Client: The target is heat shock protein 15, a bacterial ribosome-associated protein. Its sequence is: MAEPLTTVRVDKWLWAARMFKTRSAASSACTAGHVKISGESVKASKAVKPGDHVDVLTPGGPRQLEIVALKDRRGPASVAQTLYVDHTPPPPPKEEQIHDAKRERGAGRPTKKQLRELQKLRGW

The starting design is a 72-residue minibinder: SLEPLYDAVNDLADELERGADIDAAKRRARGTLRRIMARMGIDSPAILRMFKREVDDEVDFEERRRRRAAAQ

Here is the predicted structure of the unmutated complex.
Amino acid sequence: MAEPLTTVRVDKWLWAARMFKTRSAASSACTAGHVKISGESVKASKAVKPGDHVDVLTPGGPRQLEIVALKDRRGPASVAQTLYVDHTPPPPPKEEQIHDAKRERGAGRPTKKQLRELQKLRGW
Amino acid sequence: SLEPLYDAVNDLADELERGADIDAAKRRARGTLRRIMARMGIDSPAILRMFKREVDDEVDFEERRRRRAAAQ
């Protein structure tokens, strides 16, 4: 009855592969132009199949992935690792200082007092 | 580690894909997030706001998905 997957939307595949933590984050990455196939940004709905190569910018950095299996649901890391071969070149030897730039990011980070007040006054 | 909070958001996504009522699923996810944060001792307004947005984003995504399916 259930048919095997022959293609999967790239956003769901990236989510299943644990490249993004949520379904909506994977979709947003496509919209932002962070997901490329053959050097071209693709829509979240782009169908992918085994053998396709996907270049994706993740929060942990760029990845170059070859799709080897399809899933359209996110599972444990051990399953996610079976979905791709990672061809990302290792970075050159250097000190890793990316955390400092990340910690300076203030988007969407209110103070503890502000959020607590929002919870009480606005119902979340 | 914020993984348990993301697990709750992904459980919400799974419920929605199975056709759950959006308002009910949203309420369940909010309750689950509050319980997890309490268990972990998280009292960070930034983390709470972050996960409120994650829930809203999943709901918005699903509302759009259902509208597109209905137009097909």

What does the site look like?

Consultant: It is strongly basic. The target's K12, R18, K21, R23 and R73 lie alongside W15, T22, S24 and S27. The binder starts with its first and third helices against this patch, and also reaches the target's C-terminal tail. All structures and outcomes here are computed, with each swap judged from a predicted interface rather than measured.

Client: Following P45Q/R49E/K52D/E58F, how does binding compare with the start?

Consultant: It is predicted to be far worse. In the starting design, P45, R49 and K52 rest on the target's tail, while E58 forms a salt bridge with target R23 and hydrogen bonds with S24. Phenylalanine can't supply those polar contacts, but the mutant has no reliable pose, and no single swap can be blamed.

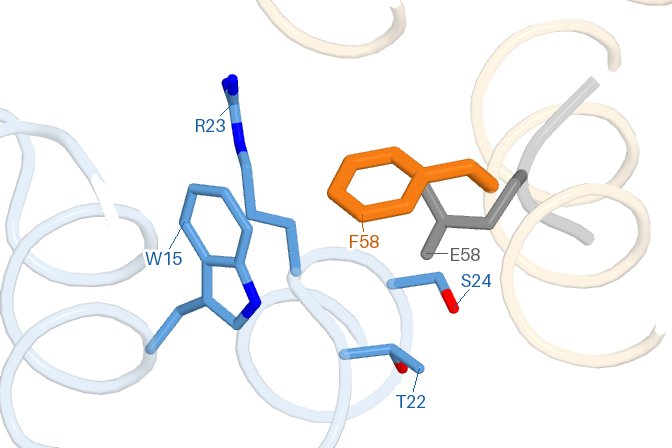
E58F near target W15, T22, R23 and S24, with the old side chain gray, the new one orange and target residues blue. The close-ups each come from a single predicted structure, whose polar contacts are dashed; the description keeps to bonds found in a majority of the models.

Client: What happens to binding if we go with M50R?

Consultant: It is predicted to improve. Neither side chain at this third-helix position holds a steady target contact. The binder's E58 gains packing against target R23, so the effect may be indirect, though the contacts don't really explain it. This mutant becomes the current lead.

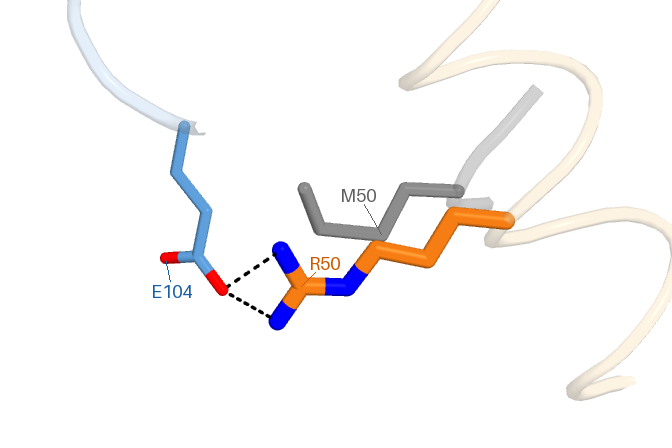
M50R, shown with target E104.

Client: What happens when the current lead carries V9M/R30Q/R34Y/P45A?

Consultant: Predicted binding deteriorates sharply. V9 in the first helix sits against target T22, which methionine only grazes. The other swaps give up tail contacts, including second-helix R34 against target W124, and binder N10 loses its hydrogen bond to the target's K21 backbone. Any of these losses could contribute.

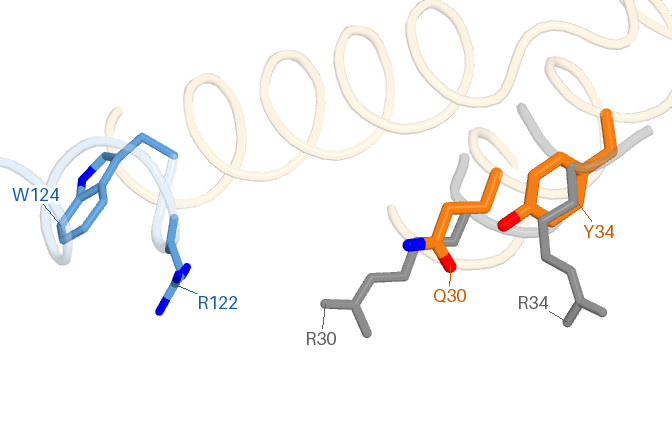
R34Y and R30Q near target R122 and W124.

Client: Good or bad for binding: R50D/K52A?

Consultant: Bad, by prediction. Alanine loses the packing of K52 against target W124, and aspartate replaces the helpful R50 with the opposite charge, still without a steady contact. The two effects can't be separated.

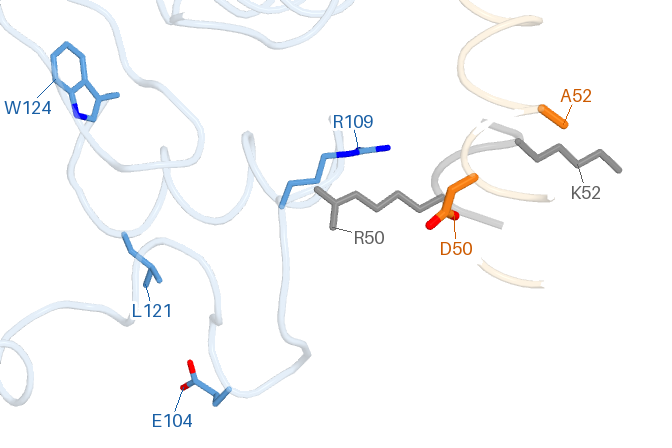
K52A and R50D with target E104, R109, L121 and W124.

Client: How would R30E/E54M/E58R/E62Q change engagement with the target?

Consultant: It greatly weakens modelled engagement, leaving no dependable pose. The binder's E58 and E62 both pair with target R23 in the current lead. Stripping acids from the third helix and adding an arginine plausibly suits this basic patch poorly.

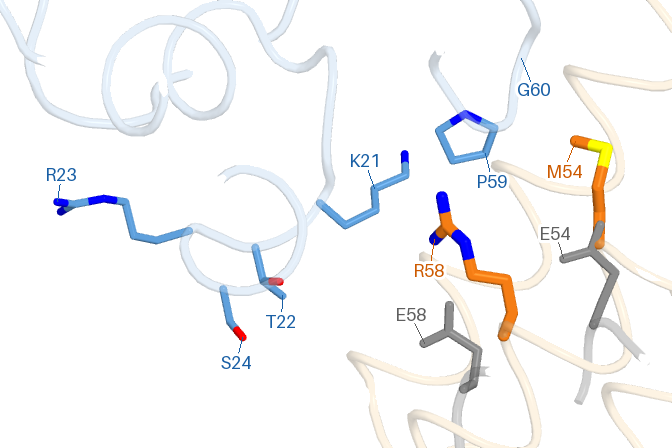
E58R and E54M near target K21, T22, R23 and S24.

Client: Following S44E/E58Q, how does the binder compare with the current lead?

Consultant: It is predicted to bind far worse. Glutamine keeps a hydrogen bond to target S24 but loses the bond to its backbone and the salt bridge to R23. Binder E62 loses its bridge too. Loop position 44 has no steady contact either way, which makes E58Q the likelier cause.

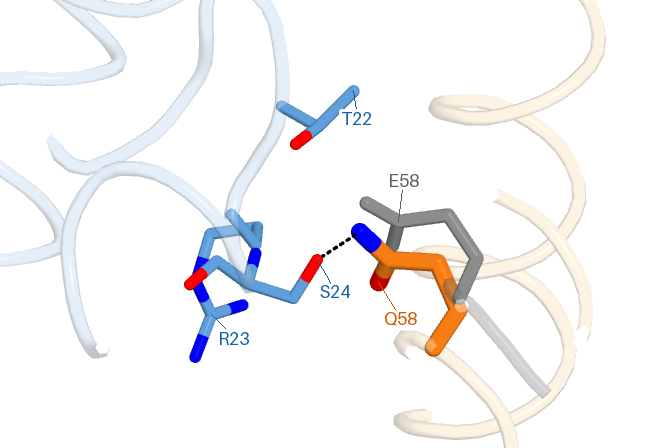
E58Q beside target T22, R23 and S24.

Client: What happens if we go with D14S/R34W?

Consultant: Predicted binding gets weaker. Serine drops the salt bridge between first-helix D14 and target R73, while tryptophan at 34 trades target W124 for L118 and Q119. The new packing may not repay the lost charge pair.

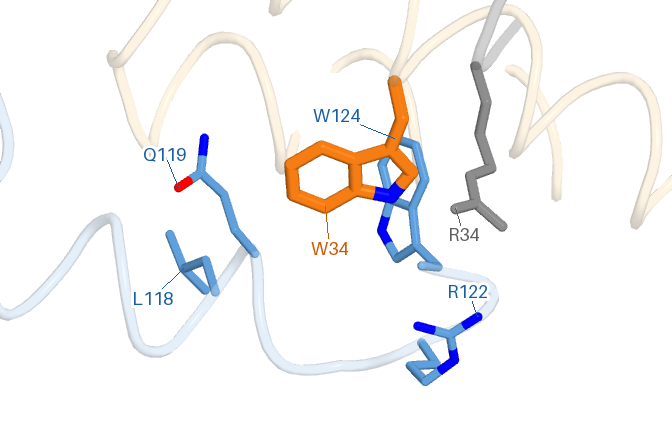
R34W with target L118, Q119, R122 and W124.

Client: What happens when the binder carries P45V/D57I/E58L/R65P?

Consultant: Binding is expected to deteriorate badly, and no convincing pose emerges. P45 and D57 have only light contacts to lose. However, leucine can't reproduce the side-chain bonds from E58 to target R23 and S24, and proline at 65 may disrupt the third helix.

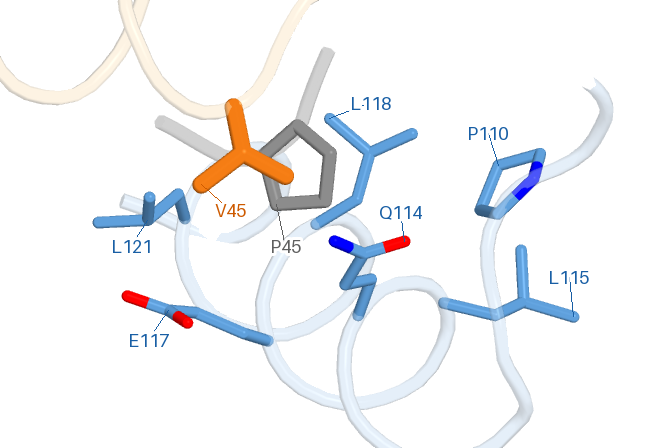
P45V near target P110, L115 and L118.

Client: Is E58D good or bad for binding?

Consultant: Very bad, in the prediction, with no trustworthy pose. Aspartate keeps the charge but is one carbon shorter, so an acid alone is not enough. In this design, glutamate's reach to target R23 and S24 seems to matter, and aspartate also favors a helix less.

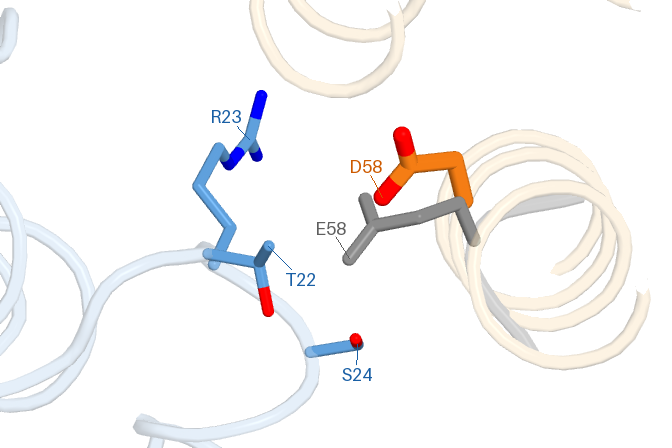
E58D beside target T22, R23 and S24.

Client: How would A13S/F61L change engagement?

Consultant: It strengthens predicted engagement. Serine in the first helix sits more lightly on target W15 and R23 than alanine does. Leucine in the third keeps phenylalanine's packing on target R23 and S24 but leaves S27. Binder E58 now packs against S24, and both it and E62 lose their salt bridges to R23. The smaller leucine may let the helix settle better, though neither swap is isolated. Both join M50R in the current lead.

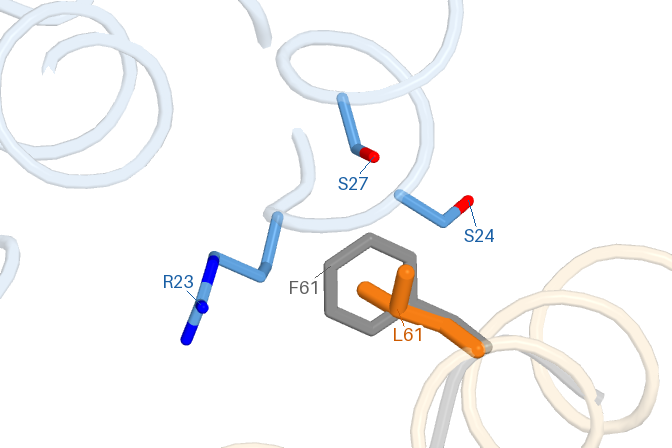
F61L with target R23, S24 and S27, the old binder laid onto the new pose.

Client: Following D14L/R50H/D57H/E58I, how does the mutant compare?

Consultant: It is predicted to bind far worse than the current lead and can't be placed with confidence. It removes the acid that pairs with target R73 and the side chain that hydrogen-bonds to S24, so both helices may lose their hold together.

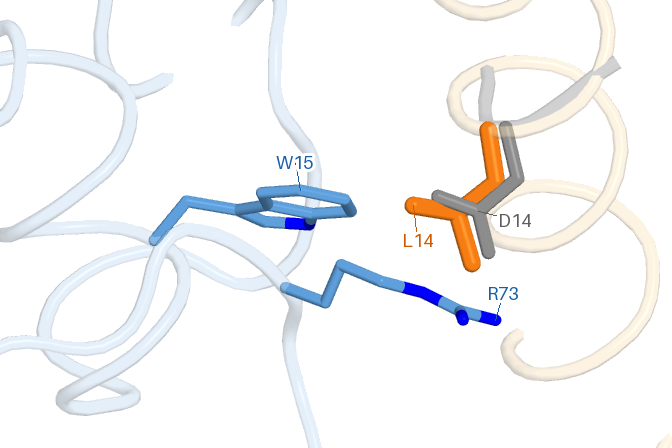
D14L near target W15 and R73, the mutant laid onto the earlier design's pose.

Client: What happens if we go with E54Q/L61I?

Consultant: Modelled binding gets much weaker. Glutamine gains a hydrogen bond to target T22, which E54 only brushes, but isoleucine loses target R23 and keeps just S24. Branching close to the backbone may fit this spot less well than leucine's shape.

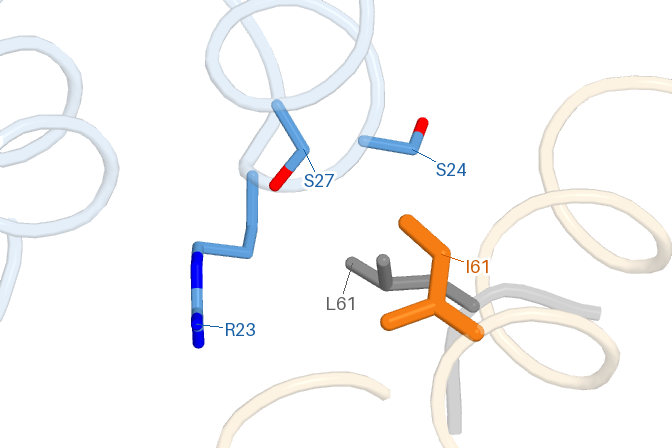
L61I beside target R23, S24 and S27.

Client: What happens when the binder carries N10H/R18M/S44A/L61V?

Consultant: Predicted binding deteriorates severely, with no credible pose. In the current lead, N10 lies against target W15 and hydrogen-bonds to both W15 and the K21 backbone. Histidine may not match that geometry, and valine may fall short of leucine's contact with target R23, but the four swaps can't be disentangled.

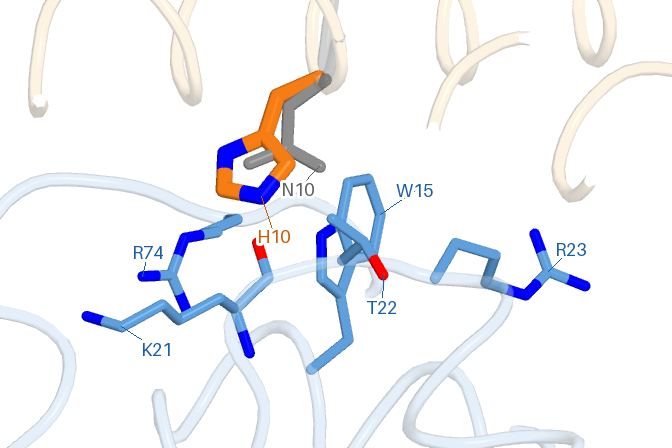
N10H among target W15, K21 and R74, the mutant laid onto the earlier design's pose.

Client: Good or bad for binding: R18Q/E58A?

Consultant: Bad, as modelled. Glutamine removes the binder's positive R18 from beside target R73, which should ease repulsion. But alanine gives up glutamate's hydrogen bonds to target S24, and binder L61 slips off R23. New hydrogen bonds from binder N10 to the target's R23 backbone and from binder E54 to T22 apparently don't compensate.

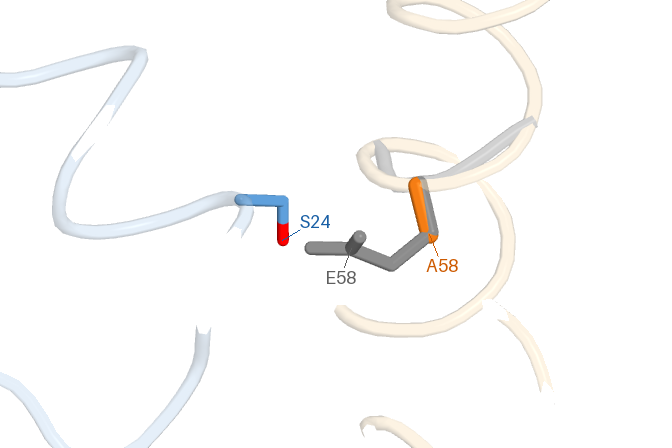
E58A beside target S24, the old binder laid onto the new pose.

Client: How would L61K change engagement?

Consultant: It weakens predicted engagement greatly. Lysine still touches target S24 but loses leucine's packing on R23, and a new hydrogen bond from binder E54 to target T22 doesn't rescue it. A positive side chain is probably a poor neighbor for that arginine.

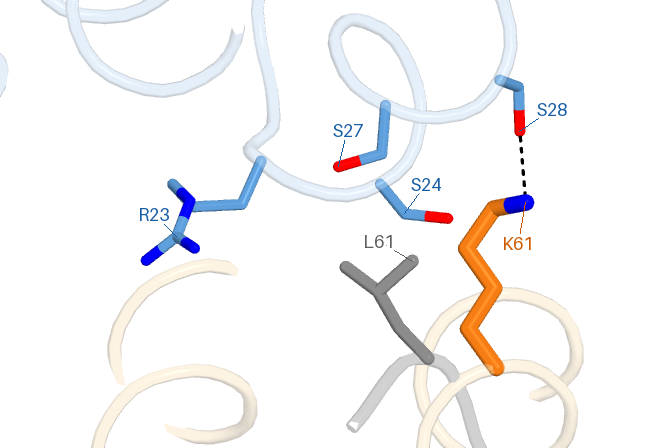
L61K with target R23, S24, S27 and S28.

Client: Following E3Q/Y6Q/S13L/D14S, how does binding compare?

Consultant: It is computed to be far worse, and the pose is unresolved. These first-helix swaps remove the Y6 ring from target K21 and T22 and the D14 charge from target R73. Leucine at 13 may also crowd target W15. Their separate shares are unknown.

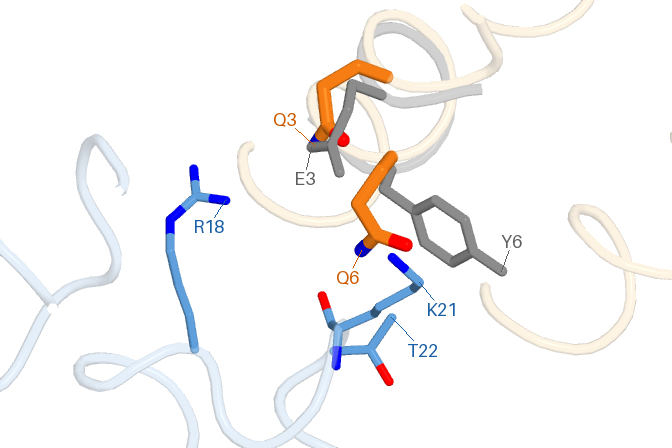
Y6Q and E3Q near target R18, K21 and T22, the mutant laid onto the earlier design's pose.

Client: What happens if we go with E58A alone?

Consultant: Predicted binding gets much weaker. Again the hydrogen bonds to target S24 go and binder L61 leaves R23, despite gains such as a salt bridge from binder E3 to target R74. The drop is larger than with R18Q/E58A, which suggests that R18Q helps, at least alongside A58.

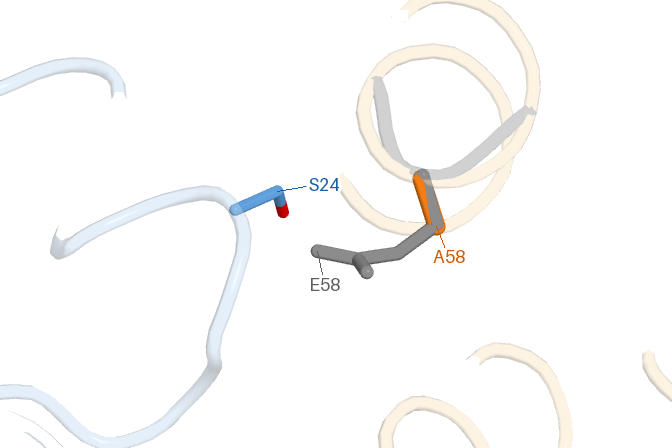
E58A with target S24, the old binder laid onto the new pose.

Client: What happens when the binder carries E17R/D43N/E54D/L61A?

Consultant: Binding is predicted to stay about level, but in a different pose. First-helix E17 bridges to target K12 and R23. Arginine instead lies against R23 and hydrogen-bonds to S27, with its charge close to those of target R9 and R23. Alanine at 61 rests on target T22. With the binder repositioned, this says little about each swap in the earlier pose, and the current lead stays.

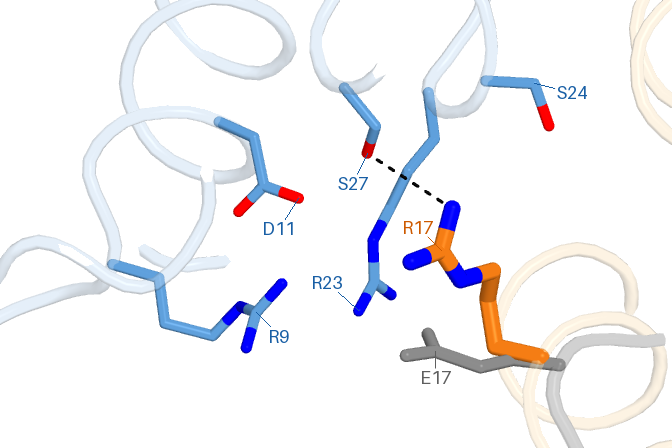
E17R near target R9, R23 and S27, the old binder laid onto the new pose.

Client: How would E17D/R18Q/E58A/R65L change engagement?

Consultant: It strengthens predicted engagement, and this mutant becomes the current lead. D17 keeps the salt bridge to target K12 while releasing R23, Q18 removes the like charge beside target R73, and L65 lightly touches target R9 and R23, where R65 has no steady contact. The backbone at binder D57 and A58 now hydrogen-bonds to target S24, replacing the glutamate's bonds. Since R18Q/E58A alone loses ground, E17D, R65L or both make the difference, perhaps by letting the third helix sit closer.

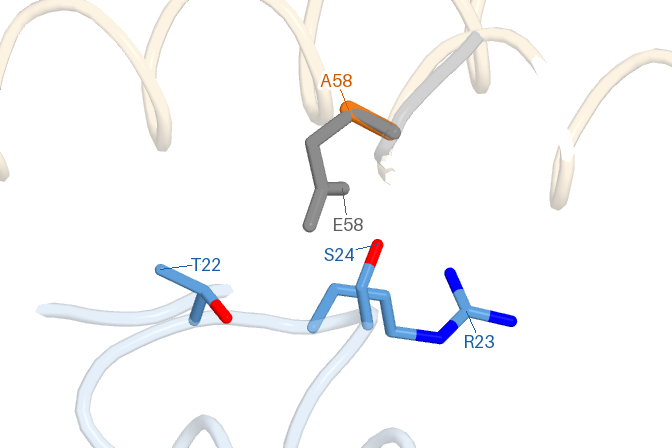
E58A beside target T22, R23 and S24.

Client: Which design is best overall?

Consultant: That one, with A13S/E17D/R18Q/M50R/E58A/F61L/R65L relative to the start. It is predicted to bind far better than the starting design, with a confidently modelled interface. Its sequence is: SLEPLYDAVNDLSDELDQGADIDAAKRRARGTLRRIMARMGIDSPAILRRFKREVDDAVDLEERLRRRAAAQ

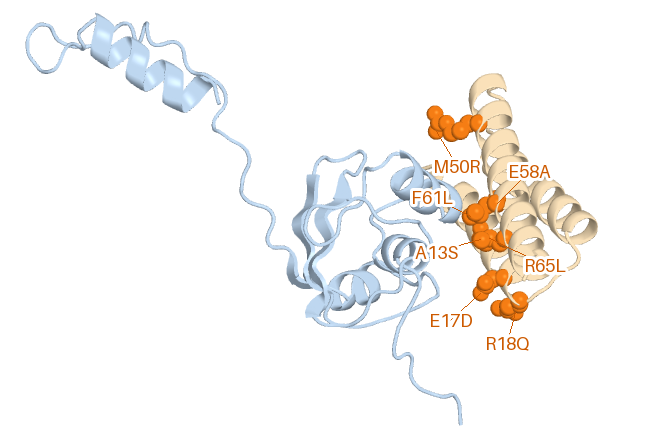
The whole final complex, with the target pale blue, the binder pale orange and side chains that differ from the start as orange spheres.

Client: So what does this target want from a binder?

Consultant: On the first helix, the predictions favor an aromatic Y6 against target K21 and T22, an N10 amide bonding to target W15 and the K21 backbone, and a small residue at 13 against W15. Acids at 14 and 17 pair with target R73 and K12, and a neutral residue at 18 seems preferable to arginine. Most of that rests on contacts and grouped swaps.

On the third helix, they favor leucine at 61 against target R23, and hydrogen bonds to target S24. Those can come from glutamate at 58, or from the backbone when alanine there is accompanied by E17D/R18Q/R65L. Arginine at 50 helps for no clear reason. The best design does without salt bridges to target R23 or steady contact with the tail.

The predictions disfavor lysine at 61, and possibly isoleucine or valine there, as well as aspartate or alanine at 58 as a lone swap. Mutants with glutamine, arginine or a large hydrophobic residue at 58 also fare badly, so avoid giving up the bonds to target S24 unless something replaces them.